Engineer: The target is a ThiS family protein from unclassified Actinomycetota, possibly a single domain of it.

Target sequence: MPTSYVRLPAGMAAPGGGREVACHGATVGEVIDEAITVEPRMRARIFREDGRRFAGIFLNGRNINALDGMDTAVSDGDRLSVVPPLSGG

Starting minibinder: DFWAVVDQVTILEVIIEQYENAGKVSPKVLKELQKTLNELNELLERISAGEVSVKVLEDLLKAAEKGARLFPLFRKNFERIAEATRRLIAKKNQ

Structure prediction before any mutation:
């Protein structure tokens, strides 16, 4: 099972320090679900209450909307970032 | 509020990665940017852990303002961080 790294929001630290959480999963969706178990505050920053995603998710700098969305496959050493909507103000 | 500052720093980090991937930032500039980003993130971690003092917020503002002076390519992003920080300082003083 691949190990990917999810960058926590600025100012948040992973268990043991650092800004990234090592997560296991075959897809972006599985990896994000594990990241949320580590930092539950991320759920409200990614999903609306009905489960619809409103945050940007980038896999190695590429927006997953240009790939297979939450079903996008991940590989060992992949890095994910969650970005608030740019028009959030 | 504090989340507004977090959001602006997170946005800047992603923009810098996009510029790096596109070859728009030299490795030397990127290394200096990372030092400034590390400073911002360390201060934000202290605030997130409950260390919300005028001193820590002023240091955060100074780091953002330094970023705006040092990195013209990202000046607007650093200025947004500074403005969000100023609003947080103003609320703290009430």
């Amino acid at each position: 099972m691949p190990t990917s790294y999810v960058r926590l929001p600025a100012g948040m630290a992973a268990p043991g320090g650092g800004r990234e959480v090592a997560c296991h999963g075959a897809t972006v969706g599985e990896v994000i679900d594990e990241a949320i178990t580590v930092e539950p505050r991320m759920r409200a920053r990614i999903f609306r209450e009905d489960g619809r995603r409103f945050a940007g998710i980038f896999l190695n700098g590429r927006n997953i909307n240009a790939l297979d969305g939450m079903d996008t496959a991940v590989s060992d050493g992949d890095r994910l970032s969650v970005v608030p909507p740019l028009s959030g103000g | 509020d504090f989340w507004a500052v977090v959001d602006q720093v997170t946005i800047l980090e992603v923009i810098i990665e996009q510029y790096e991937n596109a070859g728009k930032v030299s490795p030397k500039v990127l290394k200096e940017l990372q030092k400034t980003l590390n400073e911002l993130n360390e201060l934000l971690e202290r605030i997130s852990a409950g260390e919300v003092s005028v001193k820590v917020l002023e240091d955060l503002l100074k780091a953002a303002e330094k970023g705006a002076r040092l990195f013209p390519l990202f000046r607007k992003n650093f200025e947004r961080i500074a403005e969000a920080t100023r609003r947080l300082i103003a609320k703290k003083n009430q």

All structures and binding outcomes here are computed estimates, and none has been measured.

What does substituting E to D at position 13 and E to I at 17, in the binder's first helix, do?

Analyst: Predicted binding is reduced. Neither version settles into a reliable pose, so contacts cannot say why. The starting design remains the incumbent.

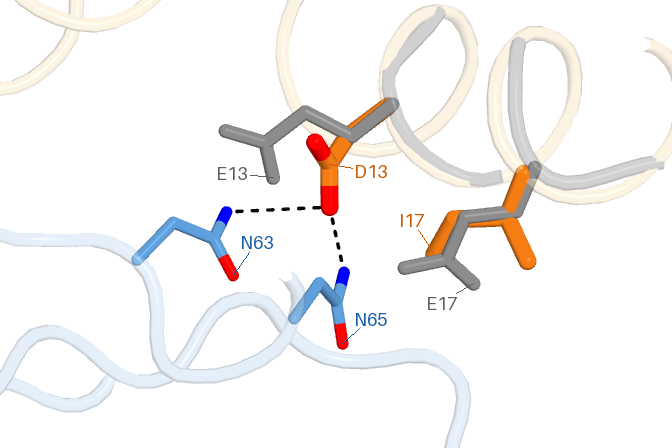
Binder E to D at 13 and E to I at 17 with target N63 and N65, the old binder overlaid on the new pose; old side chains are gray, new ones orange and target residues blue. Dashes in these pictures mark polar contacts in a single prediction; some don't hold up in repeat predictions, and the text doesn't count them.

Engineer: And T to D at position 10, in the same helix?

Analyst: Computed binding goes up, and this becomes the incumbent. A credible pose appears, with binder D10 resting against target P9, hydrogen bonding to the backbone of A10 and forming a salt bridge with R19. The added carboxylate probably anchors the helix, since it can both accept hydrogen bonds and pair with arginine.

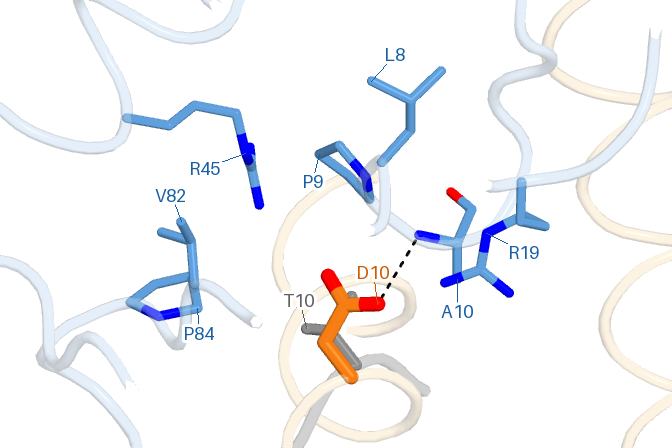
Binder T to D at 10, with target P9, A10, R19 and R45.

Engineer: What about V to L at 6, E to V at 17 and, in the second helix, L to V at 44?

Analyst: The design underperforms in silico and has no dependable pose. In the incumbent, V6 lies against target P9 and A10, E17 meets target N60 and G61, and L44 grazes target A10 and G11. Any of the substitutions could be responsible.

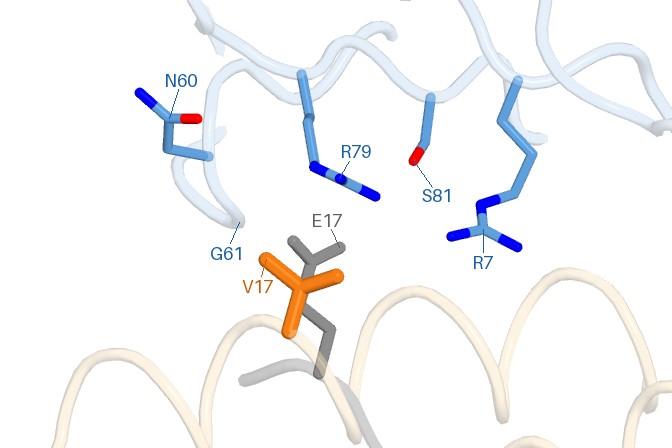
Binder E to V at 17, with target R7, N60 and G61.

Engineer: Suppose we take V to G at 6 and K to A at 35.

Analyst: The pair is predicted to be helpful and is kept. Where valine leaned on target P9 and A10, glycine only brushes A10, and second-helix position 35 has no lasting target contact either way. Binder D10 also loses its bridge to target R19, and binder I11 leaves target V83, so the contacts don't explain the gain.

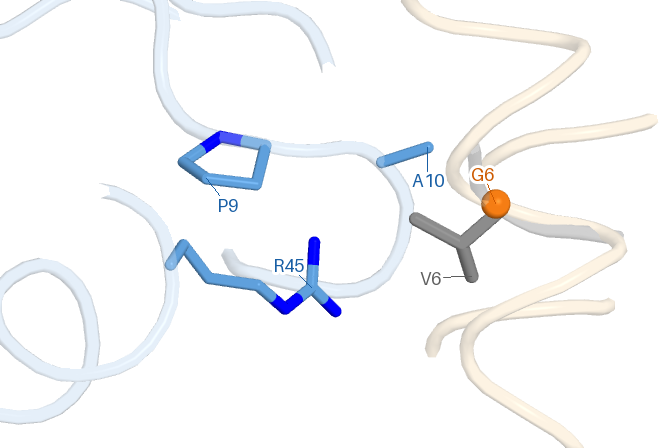
Binder V to G at 6, with target P9, A10 and R45.

Engineer: How about D to S at 10, N to D at 41 and L to R at 44?

Analyst: Computed binding falls sharply, and the pose becomes uncertain. Binder D10 had kept its backbone hydrogen bond and was paired with target R45, which neutral serine cannot fully reproduce. That is a plausible cause, but binder N41, against target R19, and L44, by target A10 and G11, change too.

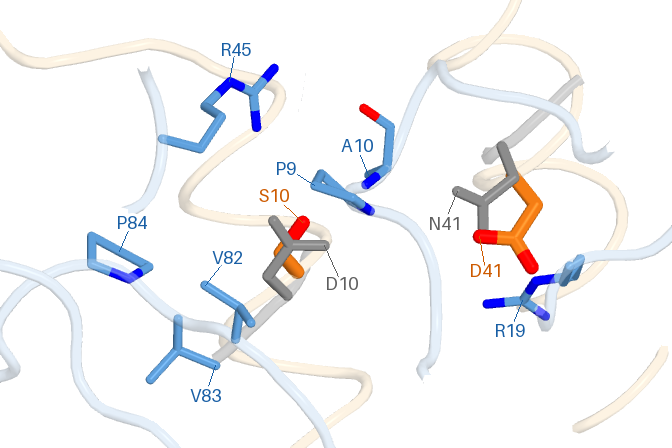
Binder D to S at 10 and N to D at 41, with target P9, A10, R19 and R45.

Engineer: Within the first helix, what of D to E at 7, V to I at 9 and V to A at 14?

Analyst: Predicted binding is reduced. Binder position 7 still touches target P84 but loses its salt bridge to R45, while position 9 stays on target A10. The small alanine at 14 keeps target V83 but no longer reaches F58, and binder E17 and Q18 lose contacts with the target's N60–G61 loop. That stretch may be less well seated.

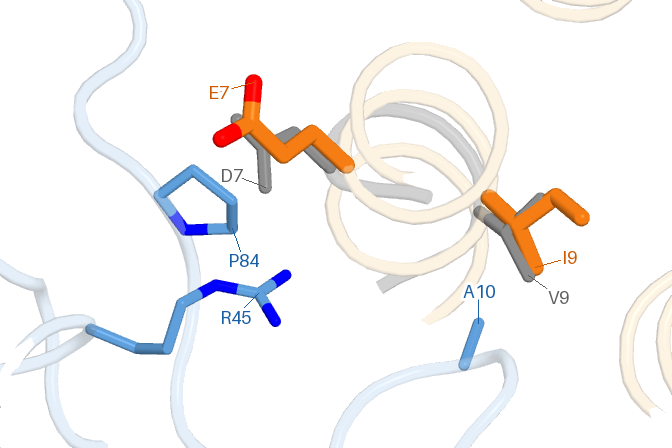
Binder D to E at 7 and V to I at 9, with target A10, R45 and P84.

Engineer: And N to A at 41 with S to T at 53?

Analyst: This outperforms the incumbent in silico and replaces it. Binder A41 touches target R19 as asparagine did, and loop position 53 has no stable target contact. Binder D10 regains its bridge to R19, while binder W3 and L44 settle against target M12 and A10, respectively. Alanine may steady the helix or give R19 room, though its effect isn't isolated.

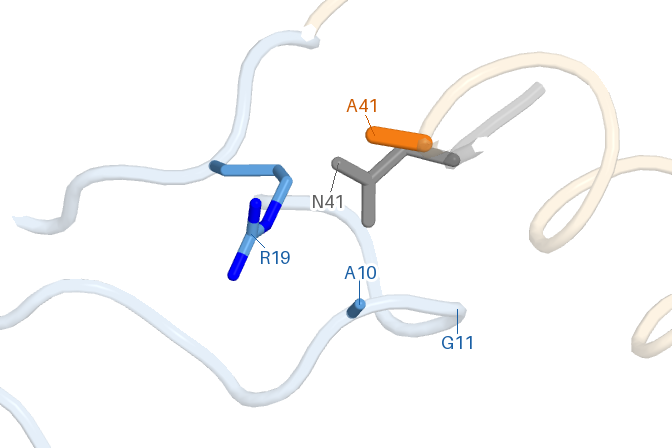
Binder N to A at 41, with target A10, G11 and R19.

Engineer: What does L to Y at 44 do alone?

Analyst: It is predicted to be very harmful. Leucine touched target A10, and tyrosine covers G11 too. Binder E13 gains contact with target R7, but binder W3 leaves target M12. The larger ring may disturb this incumbent's fit, though the contacts hardly account for so large a drop.

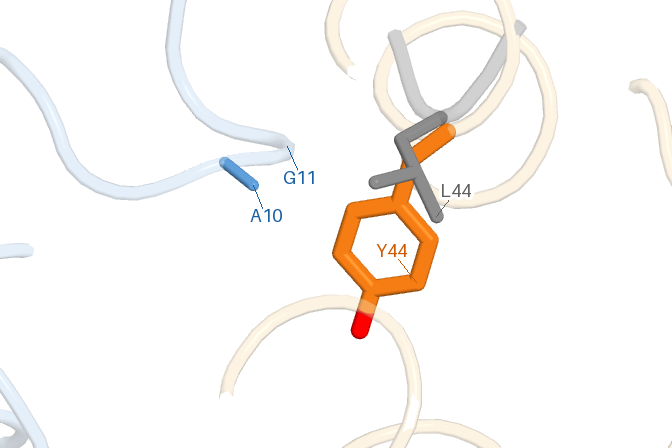
Binder L to Y at 44, with target A10 and G11.

Engineer: Consider A to H at 4, E to G at 17 and E to L at 45.

Analyst: Computed binding goes down. Binder loop position 4 holds no target contact before or after. Glycine at 17 gives up target N60 and G61, and could weaken the helix. In the second helix, L45 meets target M12 and A13 where glutamate met G11, and binder L44 loses target A10. The blame can't be divided.

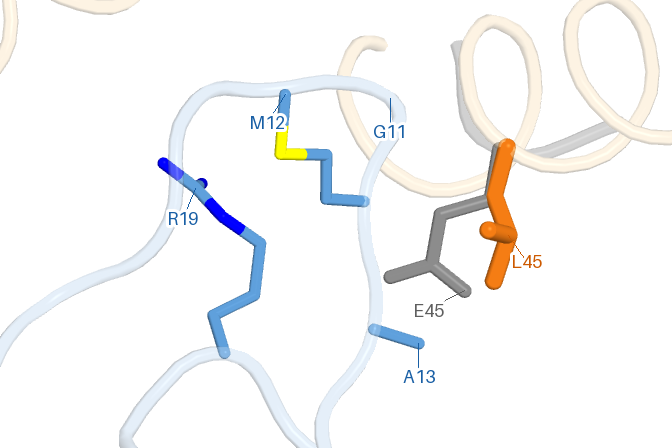
Binder E to L at 45, with target G11, M12, A13 and R19.

Engineer: What if L to Y at 44 comes with K to E at 91, in the fourth helix?

Analyst: Predicted binding is greatly reduced. Tyrosine again spans target A10 and G11, and position 91 has no persistent target contact. Binder W3 loses target M12, binder D7 its bridge to target R45, and binder E45 its contact with target G11. The result resembles tyrosine alone.

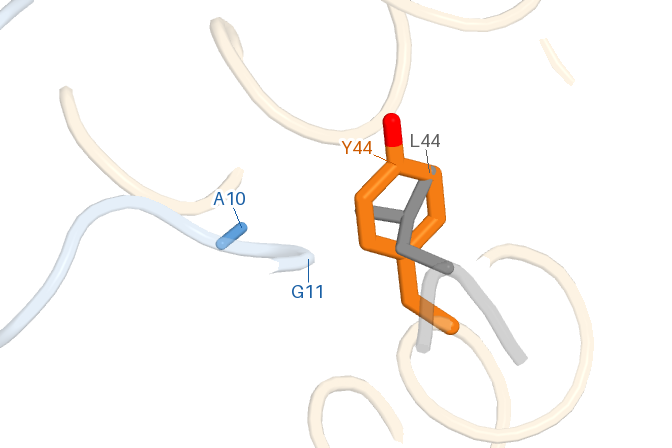
Binder L to Y at 44, with target A10 and G11.

Engineer: How do F to M at 2, D to L at 10 and E to L at 45 fare?

Analyst: They underperform badly in silico, leaving no trustworthy pose. Binder F2, in a loop, had no regular target contact, and binder E45 touched target G11. My main suspect is position 10, since leucine's side chain can neither hydrogen bond to target A10 nor pair with R19.

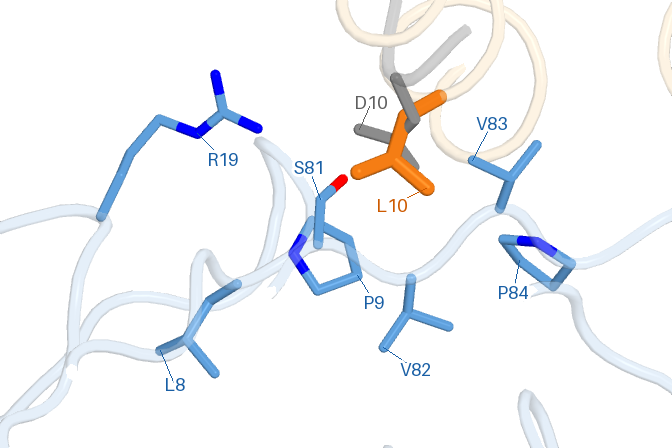
Binder D to L at 10, with target P9, R19 and V83.

Engineer: And D to W at 7, V to I at 9 and L to H at 44?

Analyst: Computed binding drops steeply. Tryptophan keeps contact with target P84 but has no charge to pair with R45. Isoleucine stays on target A10, histidine only skims A10 and G11, and binder W3 loses target M12. Both the missing charge and the looser packing may contribute.

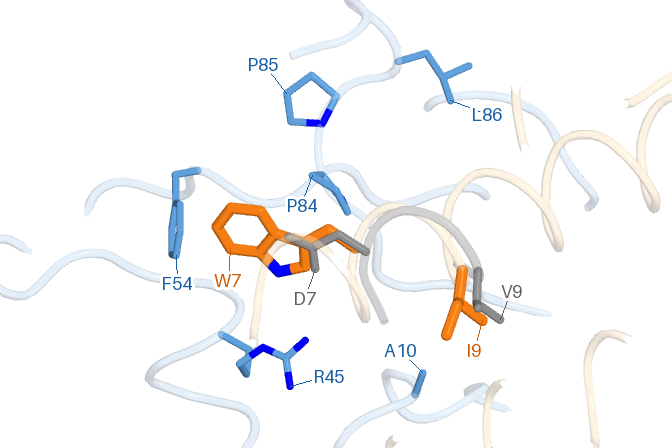
Binder D to W at 7 and V to I at 9, with target A10, R45 and P84.

Engineer: What about D to S at 1, A to T at 4 and K to E at 91?

Analyst: Predicted binding is improved, giving a new incumbent. None of these positions keeps hold of the target, before or after. However, binder W3 moves from target M12 and R45 to P84 and L86, while binder L44 slips back from target A10. The benefit may be indirect, from resettling that tryptophan on a nonpolar patch.

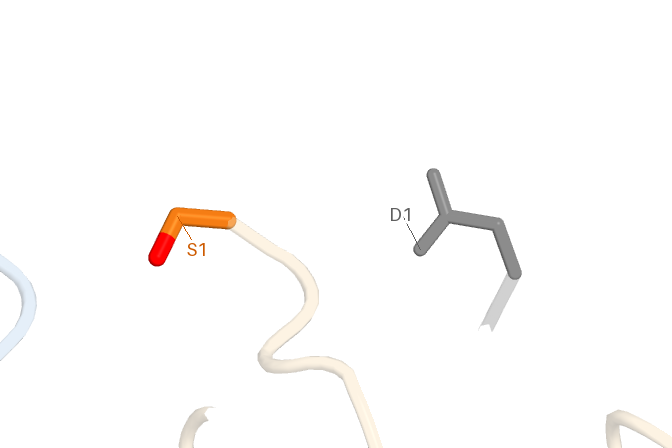
Binder D to S at 1, with the old binder overlaid on the new pose and no target residue near enough to draw.

Engineer: Take I to Y at 11 and E to R at 13, in the first helix.

Analyst: Together they are predicted to be strongly harmful. Isoleucine nestled against target V83, P84 and L86, whereas tyrosine keeps only L86. Binder E13 formed salt bridges with target R7 and R19, and arginine instead puts positive charge beside R7. Repulsion and poorer packing probably both count.

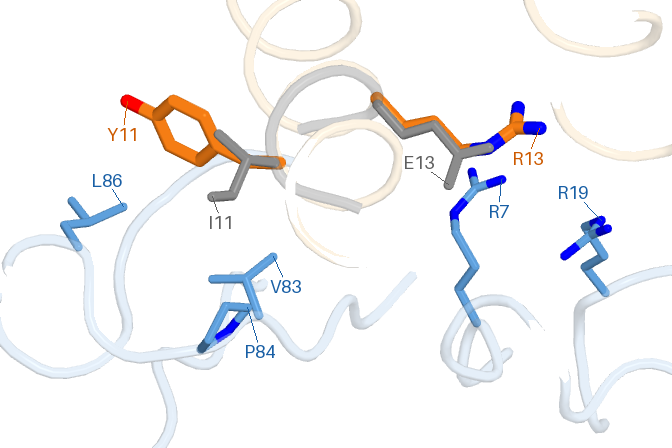
Binder I to Y at 11 and E to R at 13, with target R7, R19, V83, P84 and L86.

Engineer: And D to S at 7 with V to F at 14?

Analyst: Computed binding goes down a long way. Serine touches target P84 but loses the bridge to R45. Phenylalanine adds target V83 to valine's contact with F58, yet the pose shifts: binder W3 leaves target P84 and L86, and binder E17 leaves target N60. The ring may be too bulky, or the lost charge may matter.

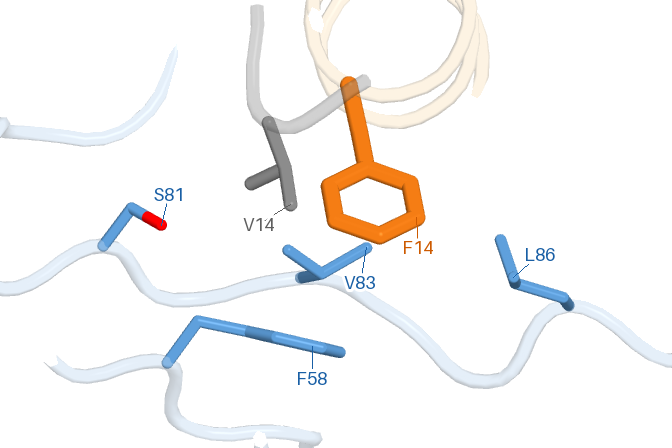
Binder V to F at 14, with target F58, S81, V83 and L86.

Engineer: What comes of L to I at 40, L to Y at 44 and V to D at 54?

Analyst: The design outperforms in silico and becomes the incumbent. Tyrosine lies against target A10 and G11, which leucine only grazed. Positions 40 and 54, in the second and third helices, form no sustained target contacts. Binder E42 gains a hydrogen bond to the target backbone at G16, and binder E45 at G11 and M12, although binder S48 loses its bond to G11. Given tyrosine's earlier showing, its value seems to depend on the surrounding sequence.

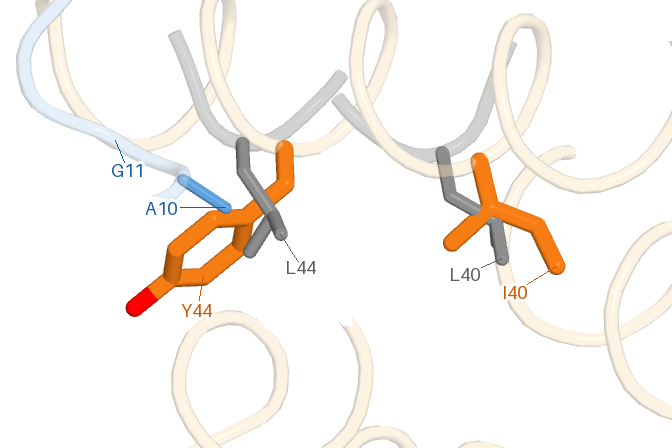
Binder L to Y at 44 and L to I at 40, with target A10 and G11.

Engineer: How about D to T at 7 and I to V at 11?

Analyst: Predicted binding is much reduced. Position 7 trades target P84 for L86. The shorter valine scarcely reaches target V83, where isoleucine covered V83, P84 and L86. Binder W3 also loses target P84, and binder A49 loses target P15. Thinner nonpolar packing is a likely contributor.

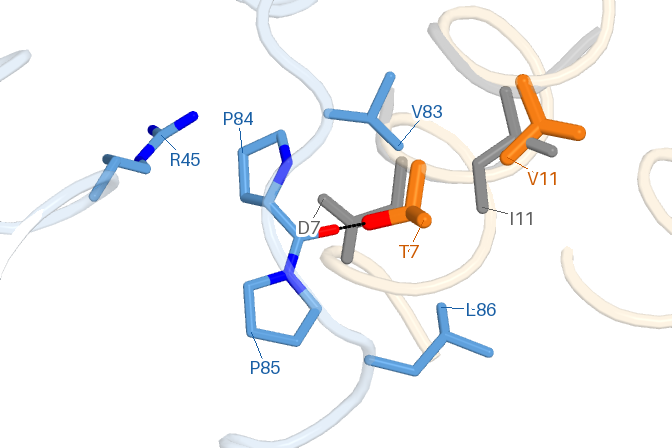
Binder I to V at 11 and D to T at 7, with target V83, P84 and L86.

Engineer: And E to D at 45, R to I at 46 and A to S at 49, in the second helix?

Analyst: The set is predicted to be harmless, with no clear gain, so the incumbent stays. Glutamate hydrogen bonded to the target backbone at G11, M12 and A13, while the shorter aspartate keeps only the G11 bond and still touches A13. Positions 46 and 49 remain against target P15. This edge appears tolerant.

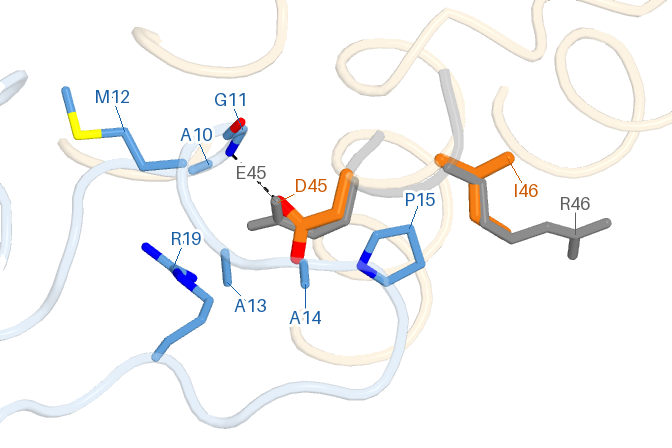
Binder E to D at 45 and R to I at 46, with target G11, M12, A13 and P15.

Engineer: Which design is best overall?

Analyst: The incumbent formed by the substitutions at 40, 44 and 54. It also carries S1, T4, G6, D10, A35, A41, T53 and E91. Its predicted binding is far better than the start's, with a confidently modelled interface.

Final sequence: SFWTVGDQVDILEVIIEQYENAGKVSPKVLKELQATLNEIAELYERISAGEVTDKVLEDLLKAAEKGARLFPLFRKNFERIAEATRRLIAEKNQ

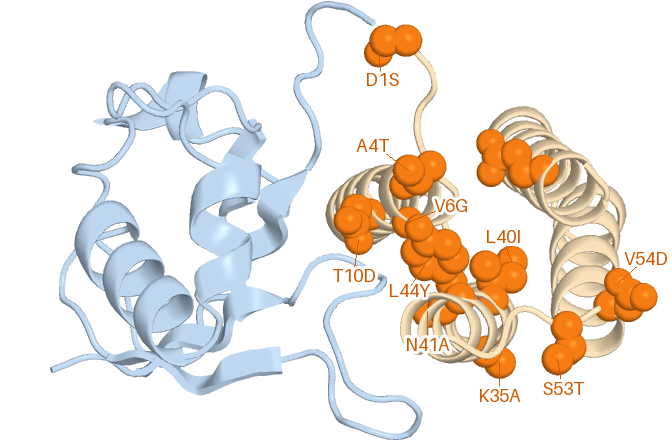
The final complex, with the target pale blue, the binder pale orange and side chains that differ from the start as orange spheres.

Engineer: What does this target want from a binder?

Analyst: The predictions favor acidic side chains on the first helix, facing the target's arginines. Binder D10, which engages target R19 and the A10 backbone, has the clearest support, and binder E13 pairs with target R7 and R19. Designs with a neutral residue at 10 or a positive one at 13 do poorly.

They also favor medium-sized nonpolar residues: binder I11 on target V83, P84 and L86, and binder V14 on target F58. Binder W3 and D7 flank target P84, while binder E17, Q18 and N21 offer polar side chains to the target's N60–G61 loop. Resizing 11 or 14, or replacing D7 or E17, looks best avoided, though those substitutions always come with others.

On the second helix, the predictions favor hydrogen-bonding side chains at 42 and 45 for the exposed backbone of the target's G11–G16 loop, with latitude at 45, 46 and 49. Tyrosine at 44 suits target A10 and G11 only in some sequences, so added contact alone is a poor guide to predicted binding.